# Reshaping a nanobody against phosphoenolpyruvate--glycerone phosphotransferase

The surface in question on phosphoenolpyruvate--glycerone phosphotransferase is made of helical stretches and their adjoining loops. It mixes hydrophobic side chains with small polar ones, several acids and an arginine.

The target sequence, which may be one domain of the enzyme: MIGIILVSHSQKITDGTKEMIEEMTGKCDQVRIISAGGTGDGRIGTNAIMIMEAIEANKDCQNIFIFCDIGSAVLSSESAVDLIEDSELLSKVEIIDAPLVEGSFAVAVKSTVTQEKEEILSELSYL

The starting nanobody: QVQLQESGGGLVQAGGSLRLSCAASGNTIRIDEMGWYRQAPGKEREFVAAIDWGGRTIYADSVKGRFTISRDNAKNTVYLQMNSLKPEDTAVYYCASFDFRYWGQGTQVTVSS

Predicted starting complex, target first:
């Protein structure tokens, strides 16, 4: 199982990205996508506690990839990663330096056909 | 200028309870994510608990089930209820915004065996 966490200042952006990916990949038991954008109360911003909840929801995944749009979304994601106490979980989590929409789509699609991290992340070289 | 002030620390026997408070004052900025951190002598500061505006919470594993973070948004105050205290909980407890822009001065908690 590959976990994908989407982080943006807008929940609508991460909800729409998740919806687009899932429409194109179909039902898949190999990929779990969590929309973790916005503040959790309908405002524009980020929320590191929501990101940490999304990490915990994916703790059974072999890898967890976080995609951010820009700016404080990266900082909030780094803050959430810094809270991880379980070293096994921490080793699975990576903040990916790739565009939110294009990168998460490429990784999600590749994750439907392979669970090998290096093969999955090789898709980012075409961006 | 936002200021954070902790209160409620003190000396307590192992197995006892304390309630810490963190009051925010100054020009009003909504602080969405607030947390408690602690630092024992000779150790690095460690995360204890955090809460967002809507009441989502997260806890360090060492305190889960014993500590409860809560907030009263009308009073700009965050609380840490500490139950079943252990000598290992002895530390200076700080409240802070999660982005670390604002920090309190700290309150000492000492748990005797």
């Amino acid at each position: 199982m590959i976990g994908i966490i989407l982080v943006s200042h807008s929940q609508k952006i991460t909800d729409g990205t998740k919806e687009m990916i899932e429409e194109m990949t179909g039902k898949c038991d190999q990929v779990r996508i969590i929309s973790a954008g916005g503040t959790g109360d309908g405002r524009i911003g980020t929320n590191a506690i929501m990101i940490m909840e999304a990490i915990e929801a994916n703790k059974d995944c072999q890898n967890i990839f976080i995609f951010c749009d820009i700016g404080s979304a990266v900082l909030s994601s780094e803050s959430a990663v810094d809270l991880i106490e379980d070293s096994e979980l921490l080793s699975k989590v990576e903040i990916i330096d790739a565009p939110l929409v294009e990168g998460s789509f490429a990784v999600a699609v590749k994750s439907t056909v392979t669970q090998e991290k290096e093969e999955i992340l090789s898709e980012l070289s075409y961006l | 200028q936002v200021q954070l002030q902790e209160s409620g620390g003190g000396l307590v026997q192992a197995g006892g309870s304390l309630r810490l408070s963190c009051a925010a004052s100054g020009n009003t900025i909504r602080i969405d994510e607030m947390g408690w951190y602690r630092q024992a002598p000779g150790k690095e500061r460690e995360f204890v608990a955090a809460i967002d505006w809507g009441g989502r919470t997260i806890y360090a594993d060492s305190v889960k089930g014993r500590f409860t973070i809560s907030r009263d948004n009308a009073k700009n105050t965050v609380y840490l209820q500490m139950n079943s205290l252990k000598p290992e909980d002895t530390a200076v407890y700080y409240c802070a915004s999660f982005d670390f822009r604002y920090w309190g001065q700290g309150t000492q908690v000492t748990v005797s065996s």

Every structure and every shift in binding described here is a computational prediction, not an observation. Residues are numbered sequentially along each chain, not by an antibody scheme, and CDR1, CDR2 and CDR3 are the nanobody's variable loops. Each mutant is built on the best design so far and compared with it. The starting design has no dependable predicted placement on the target.

## Mutant 1

What happens with E33H+A50V+R56N, one change in CDR1 and two in CDR2?

The combination is expected to hurt. It removes two charges from the binder and enlarges a small side chain. Neither version settles into a reliable position, so no contact explains the decline, and the starting design stays.

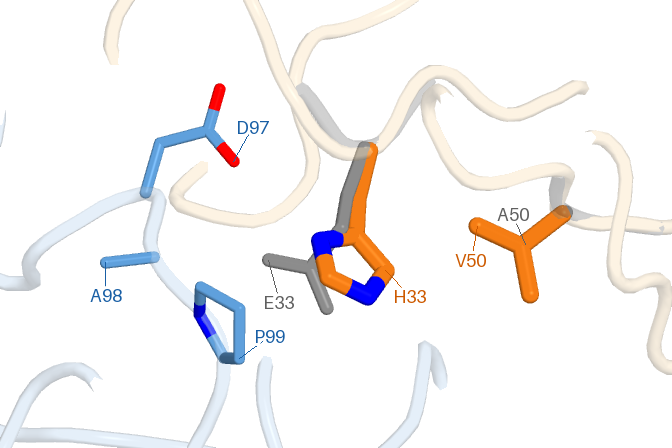
E33H+A50V near target D97, A98 and P99, with the old binder laid onto the new pose and, as in all close-ups, old side chains gray, new ones orange and target residues blue. Only one of the repeated predictions is pictured each time, with dashes for its possible hydrogen bonds; the description keeps to bonds found in a majority of the models.

## Mutant 2

How does A50R, in CDR2, fare?

It scores below the starting design. A methyl group gives way to a long, positively charged side chain, but the binder's placement remains too uncertain to say what that arginine meets.

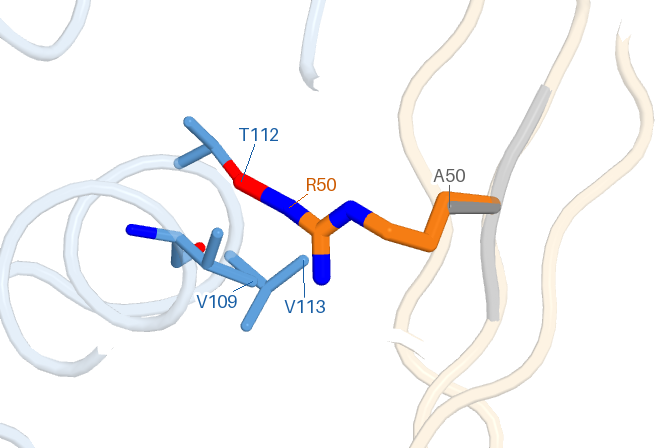
A50R near target V109, T112 and V113, with the old binder laid onto the new pose.

## Mutant 3

What follows from R30S+R56H+F98A, one change in each CDR?

These changes are expected to reduce affinity. The binder gives up two arginines and a phenyl ring for smaller groups. Without a trustworthy complex, the loss cannot be traced to any one of them.

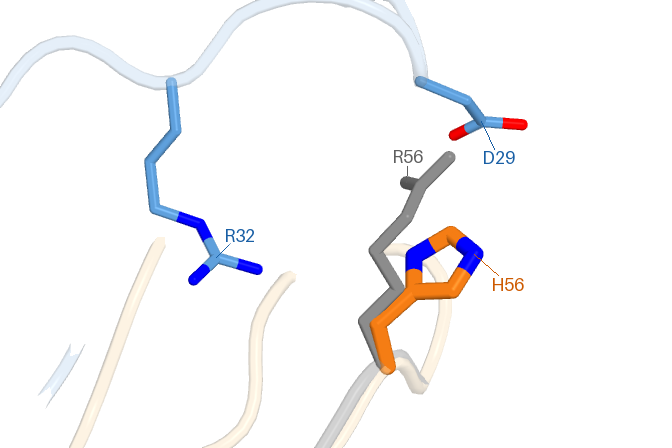
R56H near target D29 and R32, with the old binder laid onto the new pose.

## Mutant 4

What does F98L do in CDR3?

It is predicted to be tolerated, scoring about level with the starting design, and is not kept. Leucine preserves the hydrophobic character of phenylalanine. Since neither binder docks convincingly, this says little about what a formed interface needs here.

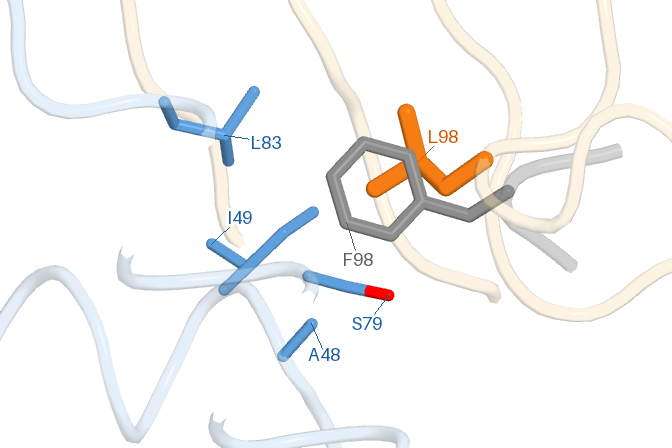
F98L with target A48, I49, S79 and L83.

## Mutant 5

What is the effect of E33F, in CDR1?

The change is predicted to be damaging. An aromatic ring replaces the binder's acid, and the binding mode stays unresolved. Simply making this position hydrophobic is evidently not enough in the starting design.

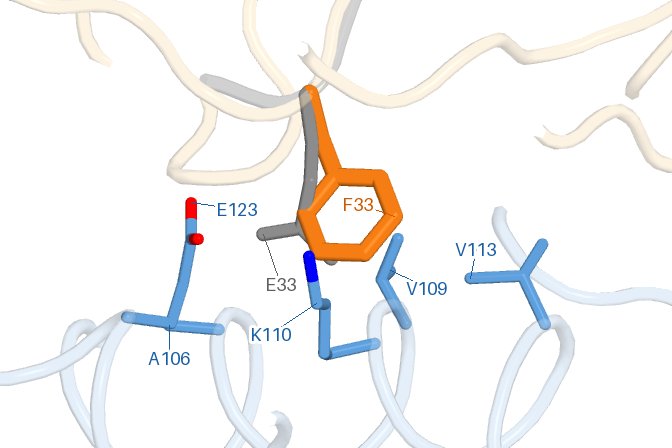
E33F near target A106, V109, K110, V113 and E123, with the old binder laid onto the new pose.

## Mutant 6

How does R30F+E33V+R56G, in CDR1 and CDR2, compare?

This mutant scores below the starting design. Three charged binder residues become two hydrophobic ones and a flexible glycine. No credible interface appears, and their separate effects are unknown.

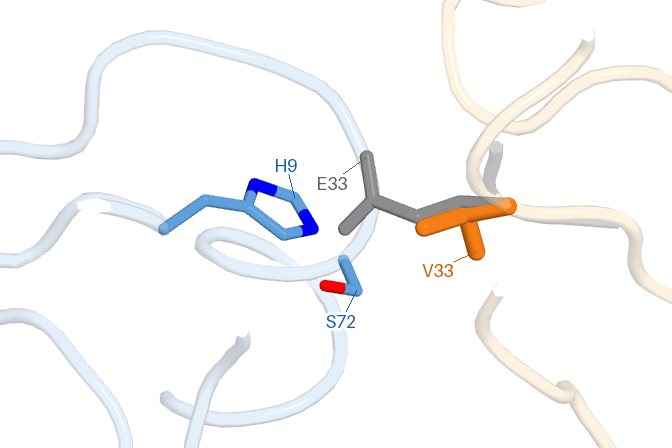
E33V near target H9 and S72, with the old binder laid onto the new pose.

## Mutant 7

What comes of R30L+D32N+R56G, in the same two loops?

Together they are expected to hurt. CDR1 trades an arginine for leucine and an acid for its neutral amide, while CDR2 loses an arginine. The binder again has no settled placement from which to read a cause.

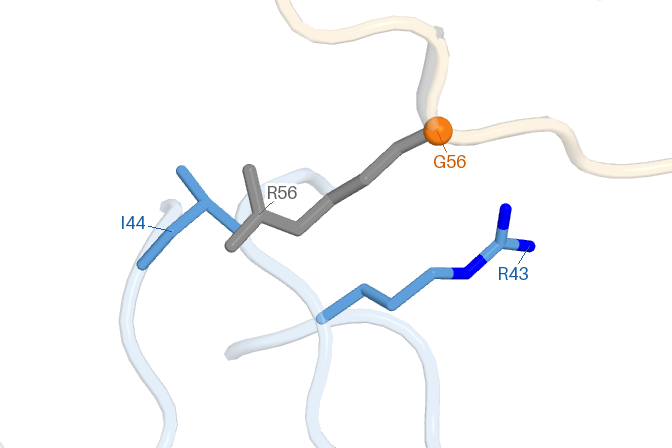
R56G near target R43 and I44, with the old binder laid onto the new pose.

## Mutant 8

What happens with R30S+R56W+F98Y, spread over all three CDRs?

The set is expected to reduce affinity. Serine, tryptophan and tyrosine can all donate hydrogen bonds, but no partners can be assigned with any confidence. The starting design remains the best design so far.

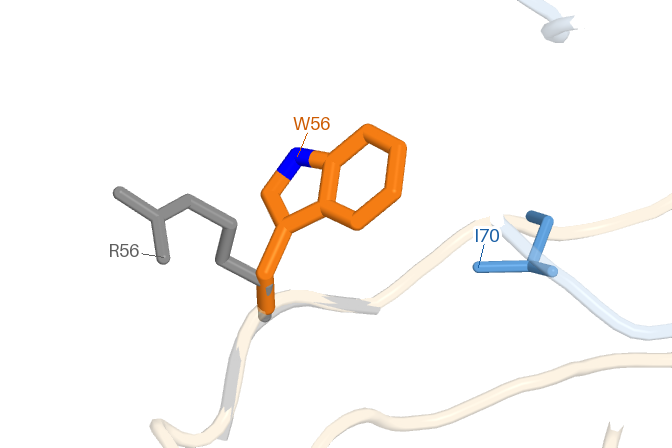
R56W near target I70, with the old binder laid onto the new pose.

## Mutant 9

How does R30I+D32N+I58A, in CDR1 and CDR2, fare?

It is predicted to be highly advantageous, and all three changes are carried forward. The binder now has a well-defined position. Its N32 rests against target T39 and hydrogen-bonds to R43 and the backbone of T46, all in a target loop. Binder A58 sits against target I49, while binder I30 only grazes R43.

An amide can both donate and accept hydrogen bonds, which plausibly suits this loop, and alanine may leave room for the target's bulky I49. No single change can claim the gain, however. D32N was also in mutant 7, with different companions and a poorer result.

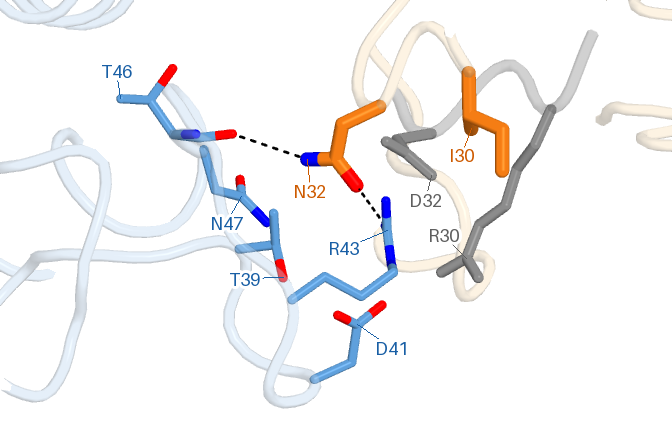
D32N+R30I with target T39, D41, R43, T46 and N47.

## Mutant 10

What does R101L do in CDR3?

It is expected to hurt badly. Binder R101 lies along target L75 and E78, hydrogen-bonds to S79 and forms a salt bridge with D82. With leucine, the defined placement disappears. Leucine offers a hydrophobic surface but neither charge nor side-chain hydrogen bonds, so arginine's polar tip probably anchors the binder on this acidic helix.

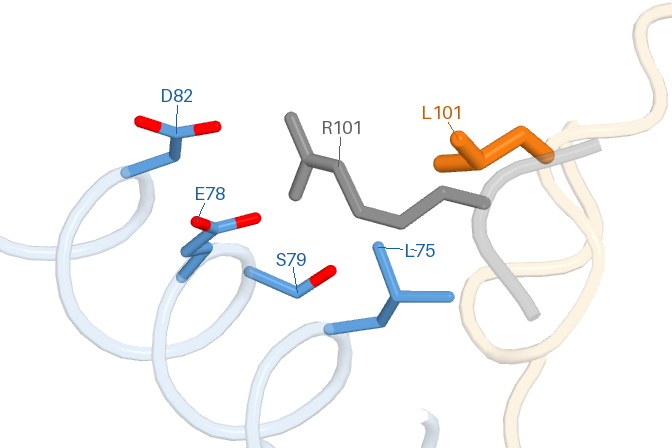
R101L with target L75, E78, S79 and D82.

## Mutant 11

What follows from D52L+A58S+F98R, in CDR2 and CDR3?

The mutant scores far below the best design so far, and its docking becomes unreliable. Before the changes, binder D52 hydrogen-bonds to target N47, and binder A58 touches target I49. Binder F98 nestles against target A48, S79 and L83, with a backbone hydrogen bond to S79.

Leucine cannot replace the aspartate's bond, serine adds polarity beside an isoleucine, and arginine brings charge to a largely nonpolar patch. Any of these could contribute.

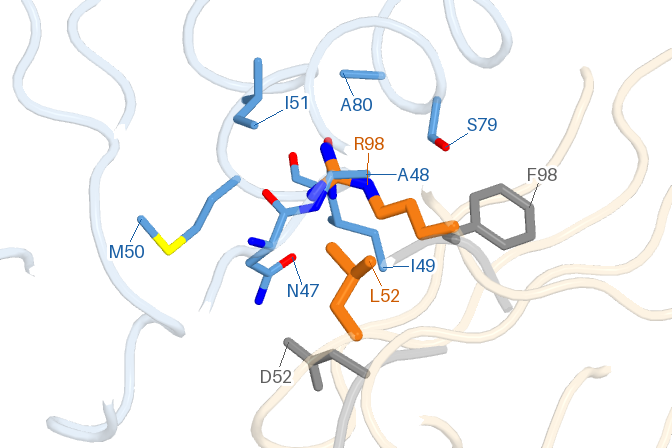
F98R+D52L laid onto the earlier pose, with target N47, A48, I49, M50, I51, S79 and A80.

## Mutant 12

What is the effect of E33V alone, in CDR1?

It is expected to enhance affinity greatly, and this mutant becomes the best design so far. Binder E33 lies against target N47 and A48 and hydrogen-bonds to the backbone of A48 and I49. Valine gives up those bonds and presses against N47 and I49.

A likely reading is that stripping water from the glutamate costs more than its bonds repay, whereas a compact hydrophobic group fits beside the isoleucine. The benefit seems to depend on context: mutants 1, 5 and 6 also removed this acid, the last of them with valine, but from a binder with no established placement.

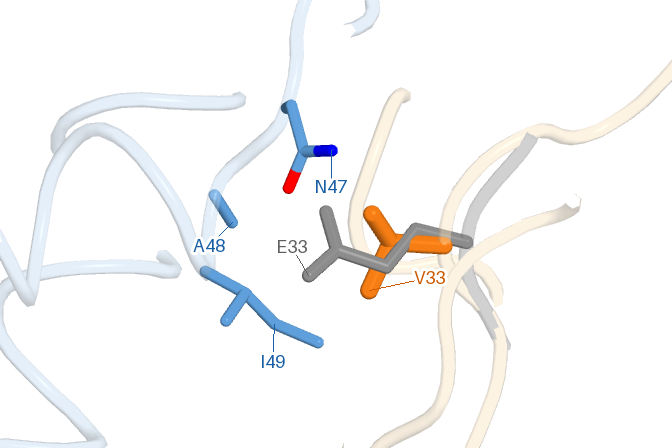
E33V with target N47, A48 and I49.

## Mutant 13

How does D99F, in CDR3, compare?

It is predicted to be severely damaging. Binder D99 only brushes target T46, S72, L75 and S76, yet with phenylalanine the complex is no longer well defined. Those faint contacts do not explain so large a loss. The ring may crowd a mostly polar spot, or the aspartate may help shape CDR3.

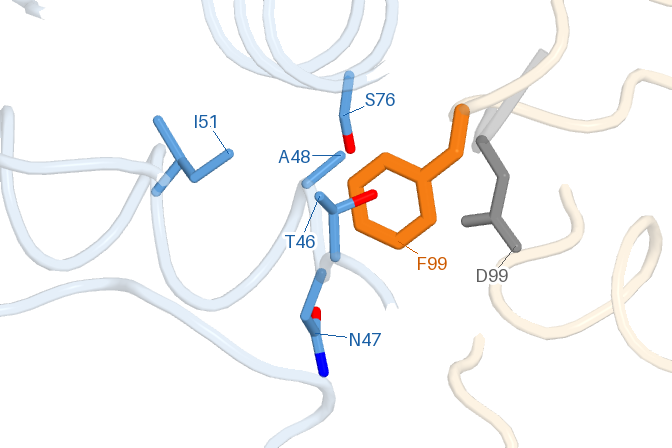
D99F laid onto the earlier pose, with target T46, N47, A48, I51 and S76.

## Mutant 14

What comes of N32D+F98N+D99Q, in CDR1 and CDR3?

The combination is expected to reduce affinity sharply, and the binder shifts. Its N32 hydrogen-bonds to target R43 and the backbone of T39 and T46, whereas D32 holds no lasting contact. Aspartate lacks the amide's donor group, which may be why. Binder N98 merely skims target T46 and S76, losing the phenylalanine's hold on S79 and L83.

There are gains too. Binder Q99 lies against target L75 and S76 and hydrogen-bonds to S76 and the S72 backbone. Binder I31 reaches target R43, and binder F100 reaches S79 and D82. Meanwhile, binder Y37 loses its packing against target D82, and binder R101 its packing against L75 and E78. The new contacts apparently do not make up for the displaced ones.

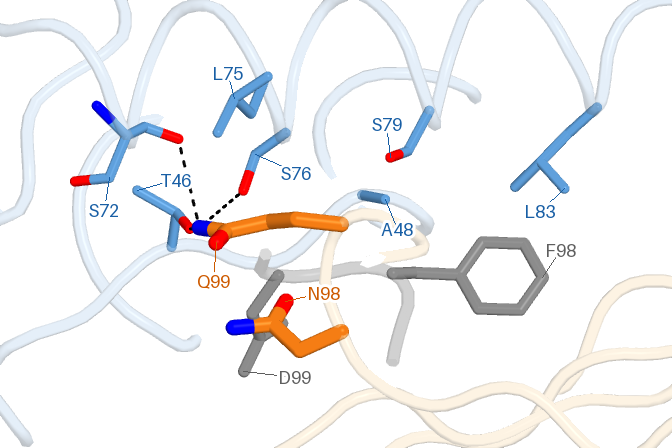
D99Q+F98N with target T46, A48, S72, L75, S76, S79 and L83.

## Mutant 15

What happens with T57S+D99F+R101Y, in CDR2 and CDR3?

This mutant scores far below the best design so far. Binder position 57 only grazes target I49 either way, and binder F99 now leans on target S72. Binder Y101 lies along target E78, S79 and D82, keeps a hydrogen bond to the E78 backbone and makes one to D82. It lacks arginine's salt bridges to both acids, its hydrogen bond to S79 and its contact with L75.

In CDR1, T28 gains a hydrogen bond to target R43 and I29 meets target I44, while N32 no longer packs against target T39. The missing positive charge is a plausible cause of the decline, but D99F is already very costly alone.

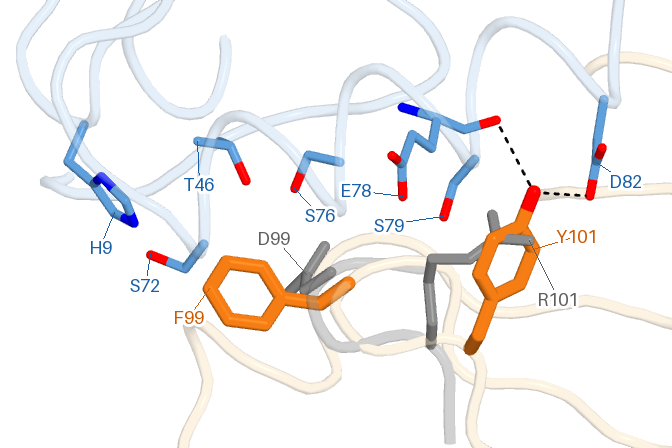
R101Y+D99F with target H9, T46, S72, S76, E78, S79 and D82.

## Mutant 16

How does I51P+D52Y+R101D, in CDR2 and CDR3, fare?

It is expected to hurt a great deal, and no reliable complex remains. Binder I51 has only a glancing contact with target I49, but proline could distort the backbone. Tyrosine replaces the short acid that bonds to target N47. Aspartate at binder position 101 would face target E78 and D82, probably turning attraction into repulsion. The three effects cannot be separated.

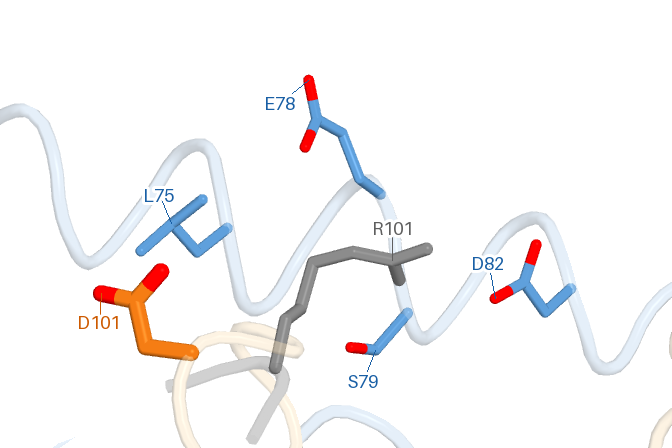
R101D laid onto the earlier pose, with target L75, E78, S79 and D82.

## The resulting design

The best design overall is mutant 12, which carries R30I+D32N+E33V+I58A. It scores far above the start, and its interface is predicted with confidence.

Its sequence: QVQLQESGGGLVQAGGSLRLSCAASGNTIIINVMGWYRQAPGKEREFVAAIDWGGRTAYADSVKGRFTISRDNAKNTVYLQMNSLKPEDTAVYYCASFDFRYWGQGTQVTVSS

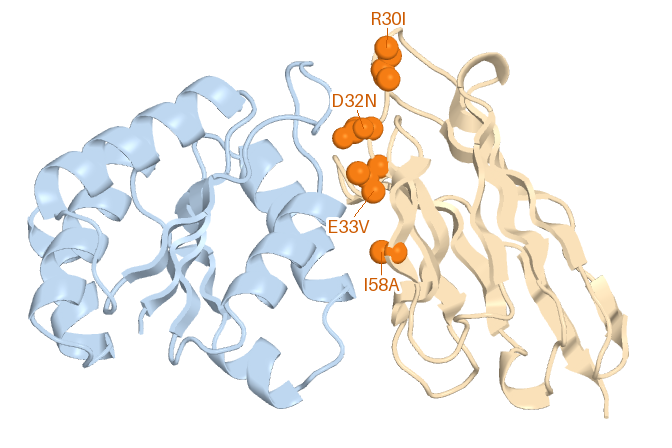
The whole final complex, with the target pale blue, the binder pale orange and side chains that differ from the start as orange spheres.

## What this target wants from a binder

At the target's T39–N47 loop, the predictions favor a hydrogen-bonding amide at binder position 32, alongside W53 against target R43 and D52 bonded to target N47. The support for N32 and D52 comes from contacts and combined changes only.

Around target I49, they favor compact hydrophobic side chains, most clearly V33 once the binder has a defined placement. Binder A50 and R56 also lie against I49, and R56 forms a salt bridge with target E53. I30 and A58 arrive together with N32, so their own worth is unknown.

Along the target's S72–L83 helix, they favor arginine at binder position 101, paired with target E78 and D82, and a hydrophobic residue such as F98 against target S79 and L83. Binder F100 touches target S72, while the framework residues Y37 and F47 meet target D82 and L83. Framework D61 makes a backbone hydrogen bond to target E85, though the two like charges sit close together.

The predictions argue against removing the positive charge at binder position 101 or putting phenylalanine at 99, however lightly the aspartate there touches. Less certainly, they disfavor strongly polar side chains at 98, bulky replacements at 52 and an acid at 32.